# Designing a minibinder for a SnoaL-like protein

The target is a SnoaL-like domain-containing protein from Phanerochaete sordida.

Target sequence: MSTEPVFLTLANWAELRLQSVFTARDQEAFDNAFDALVAPHAVITVNGTKTSRAEYKTLLRSEEQNESSGDVAFKGTVEVVKNGKALVPTGDVGVFFEATIRYQLALWSNIVTASMNLVVENVDGEPEFDSRKATKINQVFTYLQSNIQ

Starting binder: SSYIEKLLAFIAQSFNDVVDYYKMGGMSVEEALEKLRAILDYLLEKVEDASPEEIRMAIEIARRLREKHKDFEREFPELGEIFDDFFRKIGKLL

The predicted pose of the binder on its target:
């Protein structure tokens, strides 16, 4: 009766959660997407510097960008599943992506090129149900300002 | 939350995630429909021996999912067949 797979793979999960963060249209959608991706006590490093969860959240969307939208293009995603054949796969994800952030009225945008390693765990302790979040993030990124919308 | 409440929340999340991943271009519609069918089949398996009250809760969640995604069903009528099949099978458990 059942077919494989029932749930999003670890890689698909990571891409969906990152997409939701970068394409959020307002602060509420962003807050929800950020909380769906990043565990409350996540250990975060950005460009080699330990970064608090709150600082990381502001890095991904500043108050000046609350009315802006973005796009993301995934260039490669690698997964290493660490919980065997569990129904909800967890483990390590490496993601390489470009994100474009535009102000609503601006003639310019930021293009973020990023490599990100995530450790993904079920945070609620029920291995049967999907409570996956990133508990460790190591991100390297740079940007280029573009004058083309 | 009871086991059934956690199960139903998980089913709804999984269903919505598949639809959202399809909409972002992450899978074909054929793959999405296969996964949505598998999610409902999984629910049916998990409630096979459930109480009548729990079975009715599963029916209600599936009804809400169908309504939430009615535009998707309009574009791809196979989703309607997937839901009709689920409701027929789960109804036999009552």
């Amino acid at each position: 009766m059942s077919t494989e797979p029932v749930f999003l793979t670890l890689a698909n999960w990571a891409e969906l959660r990152l997409q939701s963060v970068f394409t959020a249209r307002d602060q509420e959608a962003f807050d929800n997407a950020f909380d769906a991706l990043v565990a409350p006590h996540a250990v975060i490093t950005v460009n080699g510097t330990k970064t608090s969860r709150a600082e990381y959240k502001t890095l991904l969307r500043s108050e000046e960008q609350n009315e802006s939208s973005g796009d993301v293009a995934f260039k490669g995603t690698v997964e290493v599943v660490k919980n065997g054949k569990a129904l909800v796969p967890t483990g390590d994800v490496g993601v390489f992506f470009e994100a474009t952030i535009r102000y609503q009225l601006a003639l310019w945008s930021n293009i973020v090129t990023a490599s990100m390693n995530l450790v993904v765990e079920n945070v609620d302790g029920e291995p049967e149900f999907d409570s996956r979040k990133a508990t460790k993030i190591n991100q390297v990124f740079t940007y280029l300002q573009s004058n083309i919308q | 939350s009871s086991y059934i409440e956690k199960l139903l929340a998980f089913i709804a999340q999984s269903f919505n995630d598949v639809v959202d991943y399809y909409k972002m271009g992450g899978m074909s519609v054929e793959e999405a429909l296969e996964k949505l069918r598998a999610i409902l089949d999984y629910l049916l398996e998990k409630v096979e021996d459930a109480s009548p009250e729990e079975i009715r809760m599963a029916i209600e969640i599936a009804r809400r999912l169908r309504e939430k995604h009615k535009d998707f069903e309009r574009e791809f009528p196979e989703l309607g067949e997937i839901f009709d099949d689920f409701f027929r099978k789960i109804g036999k458990l009552l």

All structures and binding effects described here are computed predictions, not measurements.

## Variant 1: D17L

Binder Asp17, on the first helix, touches target Leu8 and Leu16 and forms a salt bridge with Arg17, close to the like-charged Asp130. In the prediction, the D17L swap seems to hurt. Leucine keeps both nonpolar contacts but gives up the salt bridge, which probably outweighs any relief from repulsion.

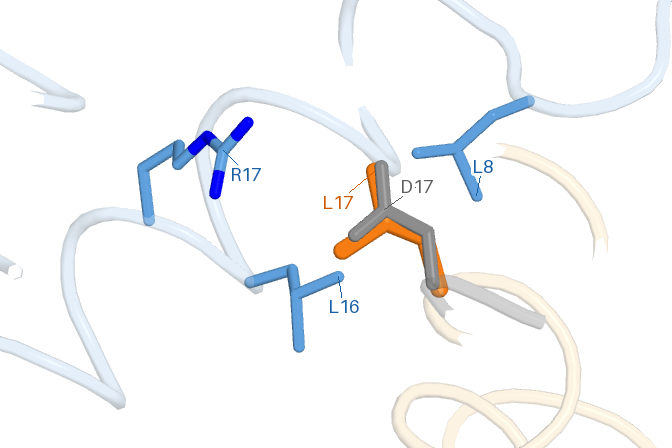
D17L beside target Leu8, Leu16 and Arg17, with the old side chain gray, the new one orange and target residues blue. The close-ups each come from a single predicted structure, whose polar contacts are dashed; the text goes by what most predictions agree on, which may be fewer bonds.

## Variant 2: K6R and Q13L

Binder Lys6 pairs with target Glu126 and rests on Phe129, while binder Gln13 hydrogen-bonds to the backbone of target Asp130. Introduced together, K6R and Q13L improve the predicted affinity, and both are carried forward. Arginine keeps lysine's partners, and leucine trades the hydrogen bond for packing against Asp130. Either swap could be responsible.

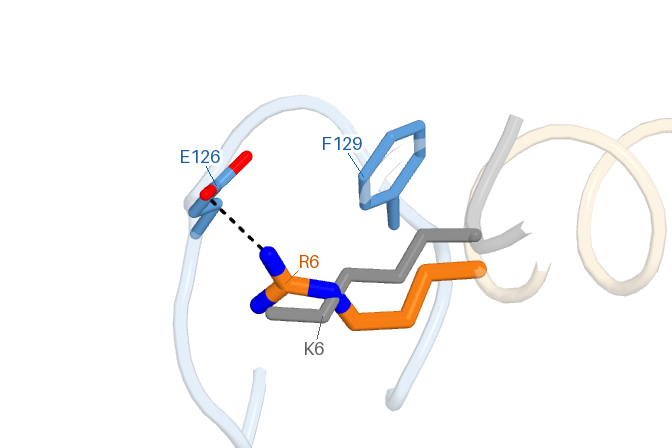
K6R with target Glu126 and Phe129.

## Variant 3: L7S and D17L

Binder Leu7 lies against target Phe129, and binder Asp17 pairs with target Arg17. L7S with D17L makes modelled binding much weaker than in the best design so far. No reliable placement emerges. Losing a nonpolar contact may compound the cost seen with D17L alone.

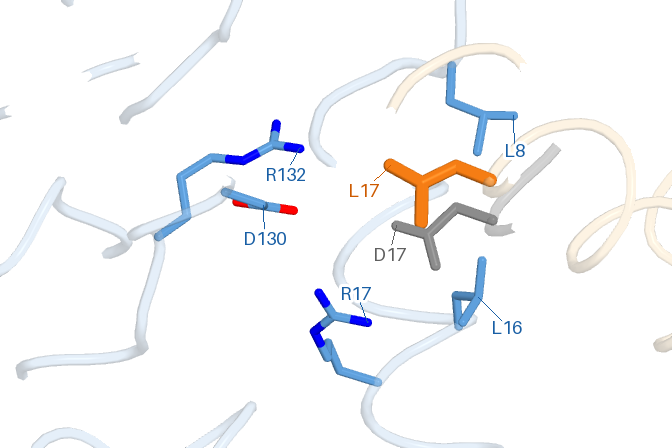
D17L among target Leu8, Leu16, Arg17, Asp130 and Arg132.

## Variant 4: K35Q and E45L

On the binder's second helix, Lys35 grazes target Val6 and Phe7, while binder Glu45 has no lasting partner on the target. Here is what K35Q and E45L do: they sharply lower the computed affinity. Gln35 only brushes target Val6, and Leu45 makes no steady contact. Such small differences do not explain the loss.

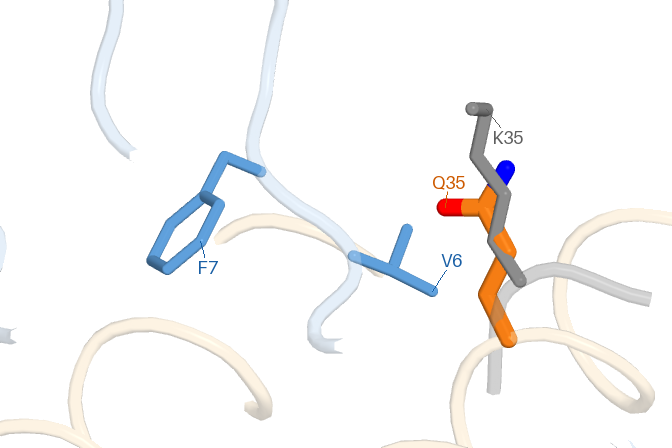
K35Q near target Val6 and Phe7.

## Variant 5: L7N and D17L

These swaps replace binder Leu7, which meets target Phe129, and binder Asp17, the partner of target Arg17. Their predicted effect, relative to the best design so far, is to reduce binding greatly. The binder's position becomes uncertain. Asparagine, like serine, is polar and probably covers an aromatic ring poorly, though D17L again clouds the attribution.

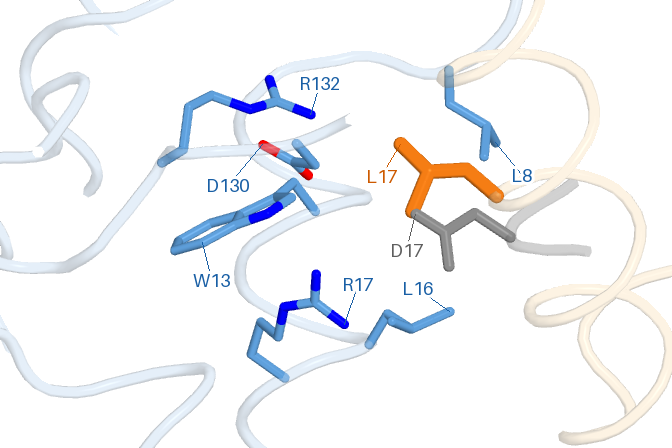
D17L with target Leu8, Trp13, Leu16, Arg17, Asp130 and Arg132.

## Variant 6: R6N and I39D

Binder Arg6 engages target Glu126 and Phe129, and binder Ile39 sits against target Phe7. Predicted affinity following R6N and I39D turns out far lower. No dependable complex is found. Plausibly, asparagine forfeits the salt bridge while aspartate brings a charge to a nonpolar surface.

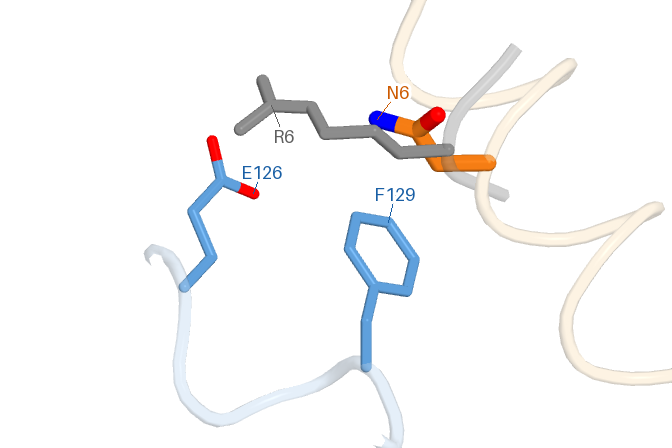
R6N, laid onto the earlier design's pose, with target Glu126 and Phe129.

## Variant 7: K35V

Binder Lys35 makes only glancing contact with target Val6 and Phe7. The K35V swap seems to do essentially nothing to predicted binding and is not kept. Valine settles against Phe7, but binder Leu13 and Asp20 lose contact with target Asp130 and Leu16, respectively, so gains and losses may cancel.

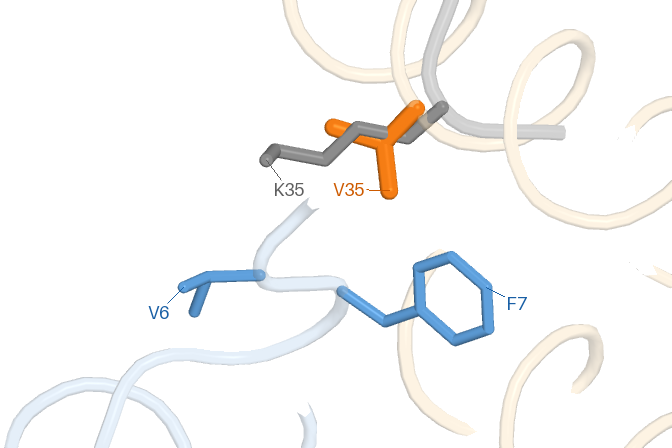
K35V beside target Val6 and Phe7.

## Variant 8: Y21V

Binder Tyr21 lies against target Leu8 and Asn12 and hydrogen-bonds to Asn12 and Glu15. Introduced into the binder, Y21V compromises the computed affinity. Valine touches target Leu8, Asn12 and Leu16 but loses the hydrogen bonds, suggesting that packing alone cannot replace a ring tipped with a hydroxyl.

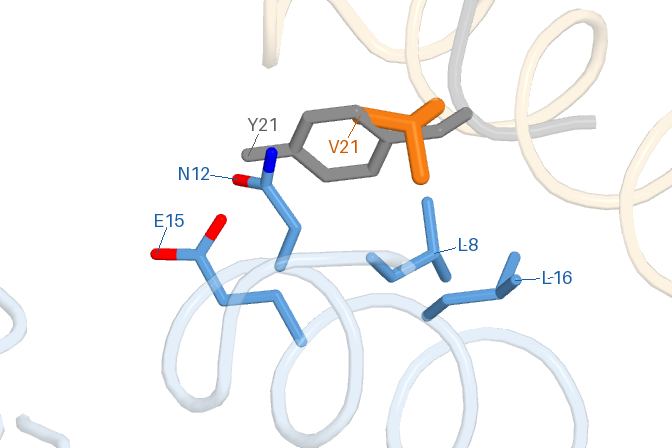
Y21V with target Leu8, Asn12, Glu15 and Leu16.

## Variant 9: F10Y and I39E

Binder Phe10 nestles among target Phe7, Leu87, Val88, Phe129 and Asp130, and binder Ile39 also meets Phe7. F10Y with I39E makes predicted binding weaker. Tyr10 touches target Phe129, Asp130 and Ser131, leaving Phe7, Leu87 and Val88, while binder Glu39 meets target Val6 instead of Phe7. Added polarity at either position probably suits this hydrophobic patch poorly.

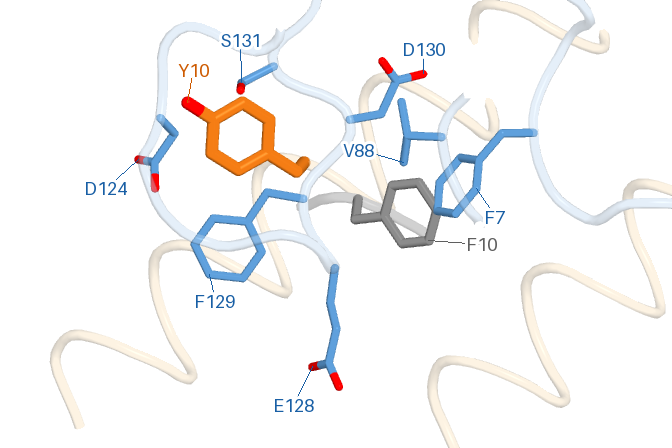
F10Y among target residues including Phe7, Val88, Phe129, Asp130 and Ser131.

## Variant 10: R6I and M24S

Binder Arg6 pairs with target Glu126, and binder Met24 reaches target Glu15, Leu16, Gln19 and Phe74. Here is what R6I and M24S do in the model: they lower affinity steeply. The binder cannot be placed with confidence. Isoleucine carries no charge, and serine is probably too short to fill methionine's space.

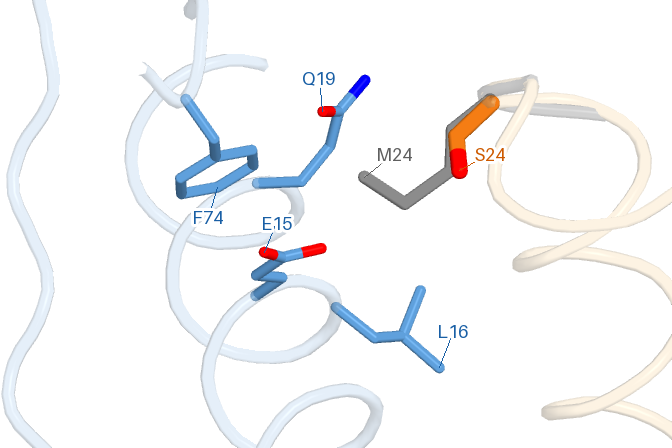
M24S, superimposed on the earlier design's pose, with target Glu15, Leu16, Gln19 and Phe74.

## Variant 11: R6W and Y21S

Binder Arg6 contacts target Glu126 and Phe129, while binder Tyr21 hydrogen-bonds to target Asn12 and Glu15. What R6W and Y21S do to expected binding is reduce it severely. With no trustworthy structure, one can only infer that losing the charge, the tyrosine's reach, or both is costly.

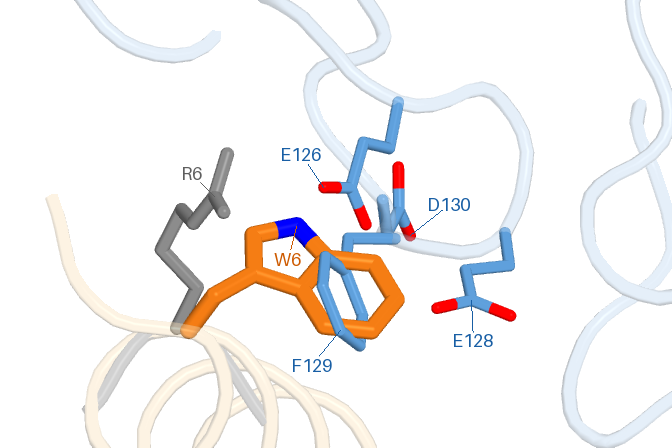
R6W, laid onto the earlier design's pose, with target Glu126, Glu128, Phe129 and Asp130.

## Variant 12: L7G

Binder Leu7 presses against target Phe129. Computed affinity following L7G turns out far lower. Glycine scarcely reaches the ring, binder Phe10 loses target Phe7, and binder Arg6 switches from target Glu126 to Asp124. This single swap isolates the value of Leu7, which probably supplies both packing and helix stability.

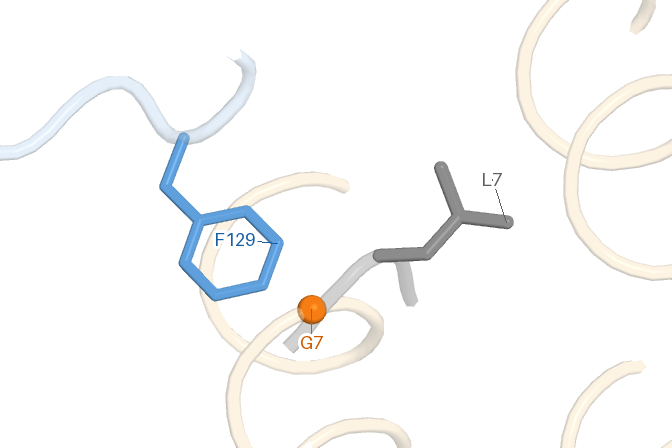
L7G beside target Phe129.

## Variant 13: S14Q

Binder Ser14 touches target Phe7. The S14Q swap seems to help predicted binding, and it joins K6R and Q13L in the best design so far. Glutamine keeps the Phe7 contact and adds a hydrogen bond to target Asp130, while binder Val18 gains target Leu8. The longer side chain probably reaches a polar partner that serine cannot.

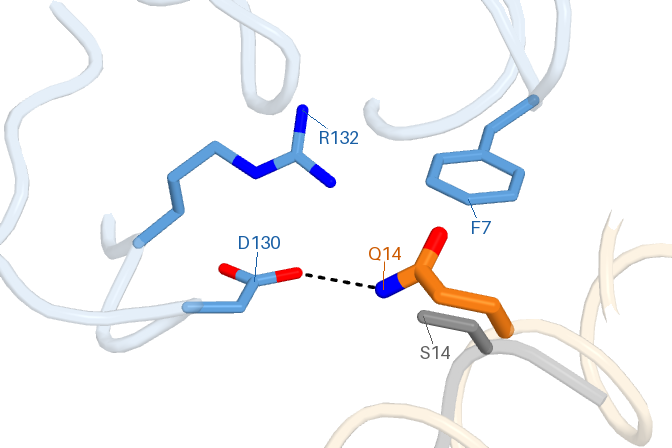
S14Q with target Phe7, Asp130 and Arg132.

## Variant 14: F10M and K35R

Binder Phe10 sits among target Phe7, Leu87, Val88, Phe129 and Asp130, and binder Lys35 now hydrogen-bonds to the Phe7 backbone. Together, F10M and K35R give a badly compromised predicted affinity. Methionine retains only Phe7 and Phe129, and arginine merely skims the target around Phe7, without the hydrogen bond. A flexible chain may fill the site less well than a ring, but neither swap is tested alone.

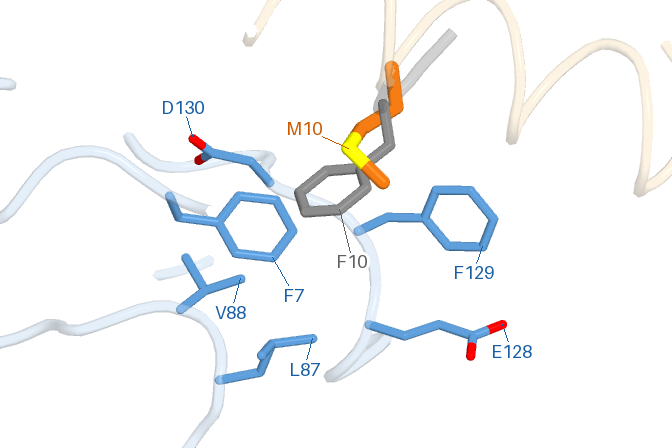
F10M among target Phe7, Leu87, Val88, Glu128, Phe129 and Asp130.

## Variant 15: Y3I and Y21H

Binder Tyr3 leans on target Phe129, and binder Tyr21 engages target Leu8, Asn12 and Glu15. Y3I with Y21H makes modelled binding much weaker. The arrangement of the complex is unresolved. Histidine may be too short for tyrosine's hydrogen bonds, and isoleucine may cover Phe129 less well.

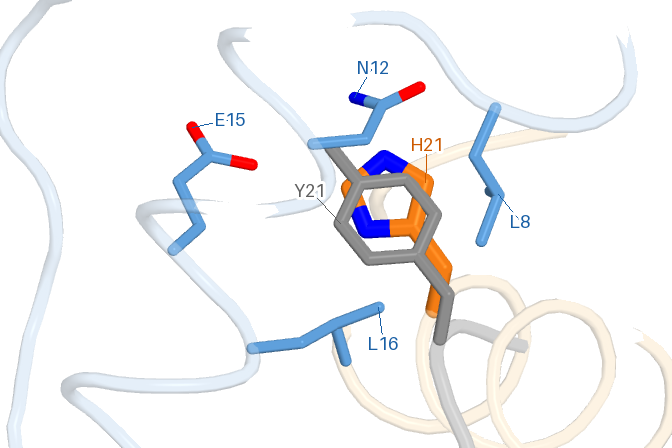
Y21H with target Leu8, Asn12, Glu15 and Leu16.

## Variant 16: L13I and Q14N

Binder Leu13 and Gln14 both meet target Asp130, the glutamine through a hydrogen bond. Here is what L13I and Q14N do: they greatly lower predicted affinity. Isoleucine only grazes target Arg17, and asparagine touches target Phe7 without bonding to Asp130. Although both swaps are conservative, branching or length apparently matters here.

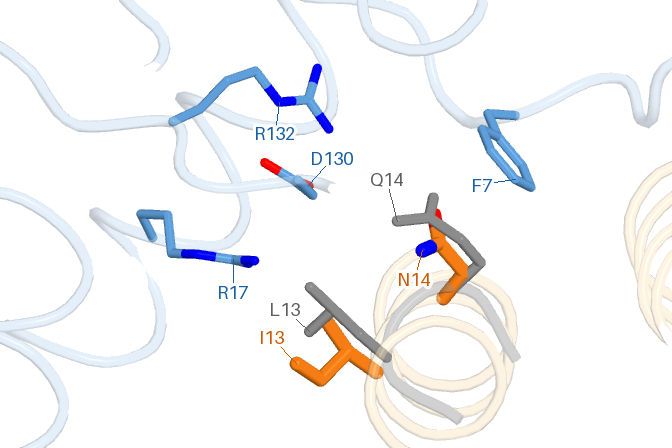
Q14N and L13I with target Phe7, Arg17, Asp130 and Arg132.

## Variant 17: R6W and D17A

In the best design so far, binder Arg6 rests on target Phe129, and binder Asp17 touches target Leu16 and pairs with Arg17. What R6W and D17A do to computed binding is reduce it sharply. No convincing placement is found. Alanine cannot form the salt bridge, a likely cost, though the bulky tryptophan may contribute.

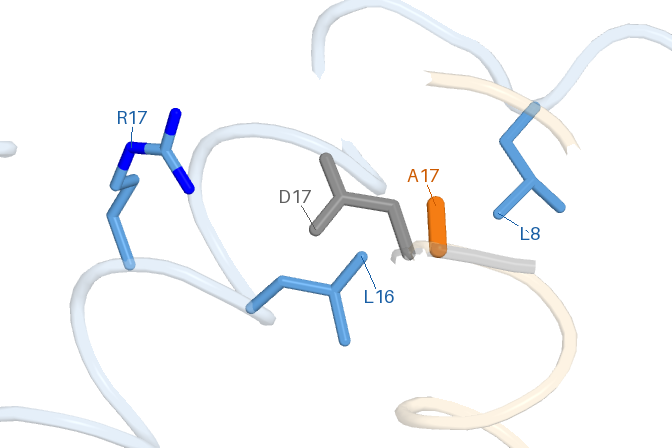
D17A with target Leu8, Leu16 and Arg17.

## Variant 18: K35R and E45R

Binder Lys35 hydrogen-bonds to the backbone of target Phe7, while binder Glu45 makes no persistent contact. Predicted affinity following K35R and E45R turns out higher, and both are kept. Arg35 preserves the hydrogen bond and packs against target Val6 and Phe7, while binder Arg45 just brushes target Pro5. The added packing or the shift in charge may help, but K35R also appears in the much poorer variant 14 and cannot take sole credit.

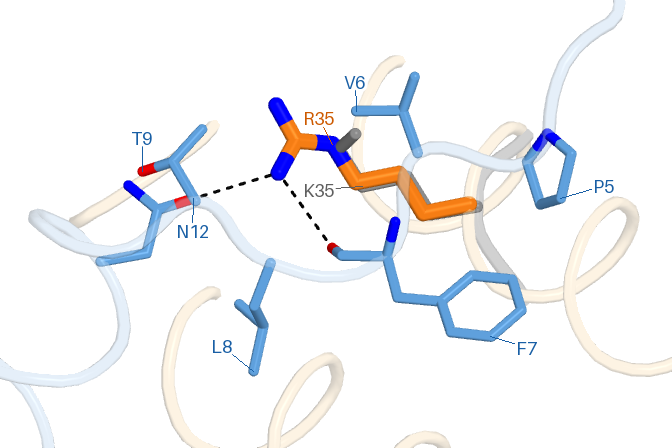
K35R with target Pro5, Val6, Phe7, Leu8, Thr9 and Asn12.

## The resulting design

Variant 18 is the best overall, carrying K6R, Q13L, S14Q, K35R and E45R. It is predicted to bind far better than the starting design, with a confidently modelled interface.

Final binder: SSYIERLLAFIALQFNDVVDYYKMGGMSVEEALERLRAILDYLLRKVEDASPEEIRMAIEIARRLREKHKDFEREFPELGEIFDDFFRKIGKLL

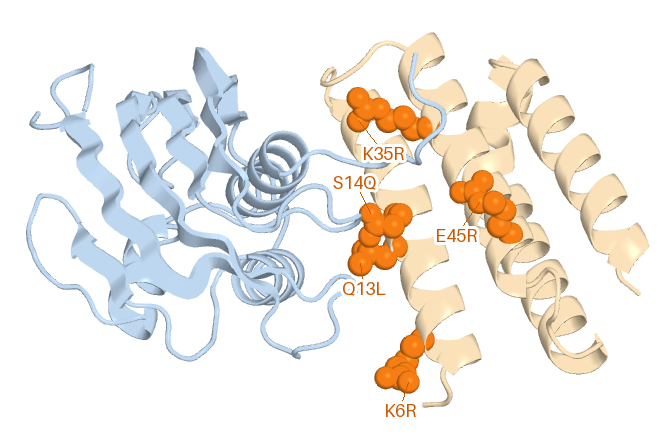
The final complex, with the target pale blue, the binder pale orange and side chains that differ from the start as orange spheres.

## What this target wants

The predictions favor a binder that covers target Phe7 and Phe129 with nonpolar side chains. Binder Phe10 touches both and reaches target Leu87 and Val88. Binder Tyr3, Arg6 and especially Leu7 cover Phe129, while binder Ala38, Ile39 and Tyr42 meet Phe7. Binder Met24 extends the packing to target Leu16 and Phe74.

Around this core, the favored polar groups have the charge and reach to meet specific partners. Single swaps support an acid at binder position 17 for target Arg17, glutamine at 14 for target Asp130, and tyrosine at 21 for target Asn12 and Glu15. Binder Arg6, Leu13, Arg35 and Arg45 are favored only as members of paired swaps.

The predictions argue against stripping the side chain from binder position 7, removing the charge at 17 or shrinking 21. With less certainty, because the swaps come in pairs, they also disfavor replacing Phe10, placing an acid at 39, and shortening the side chain at 14 or 24.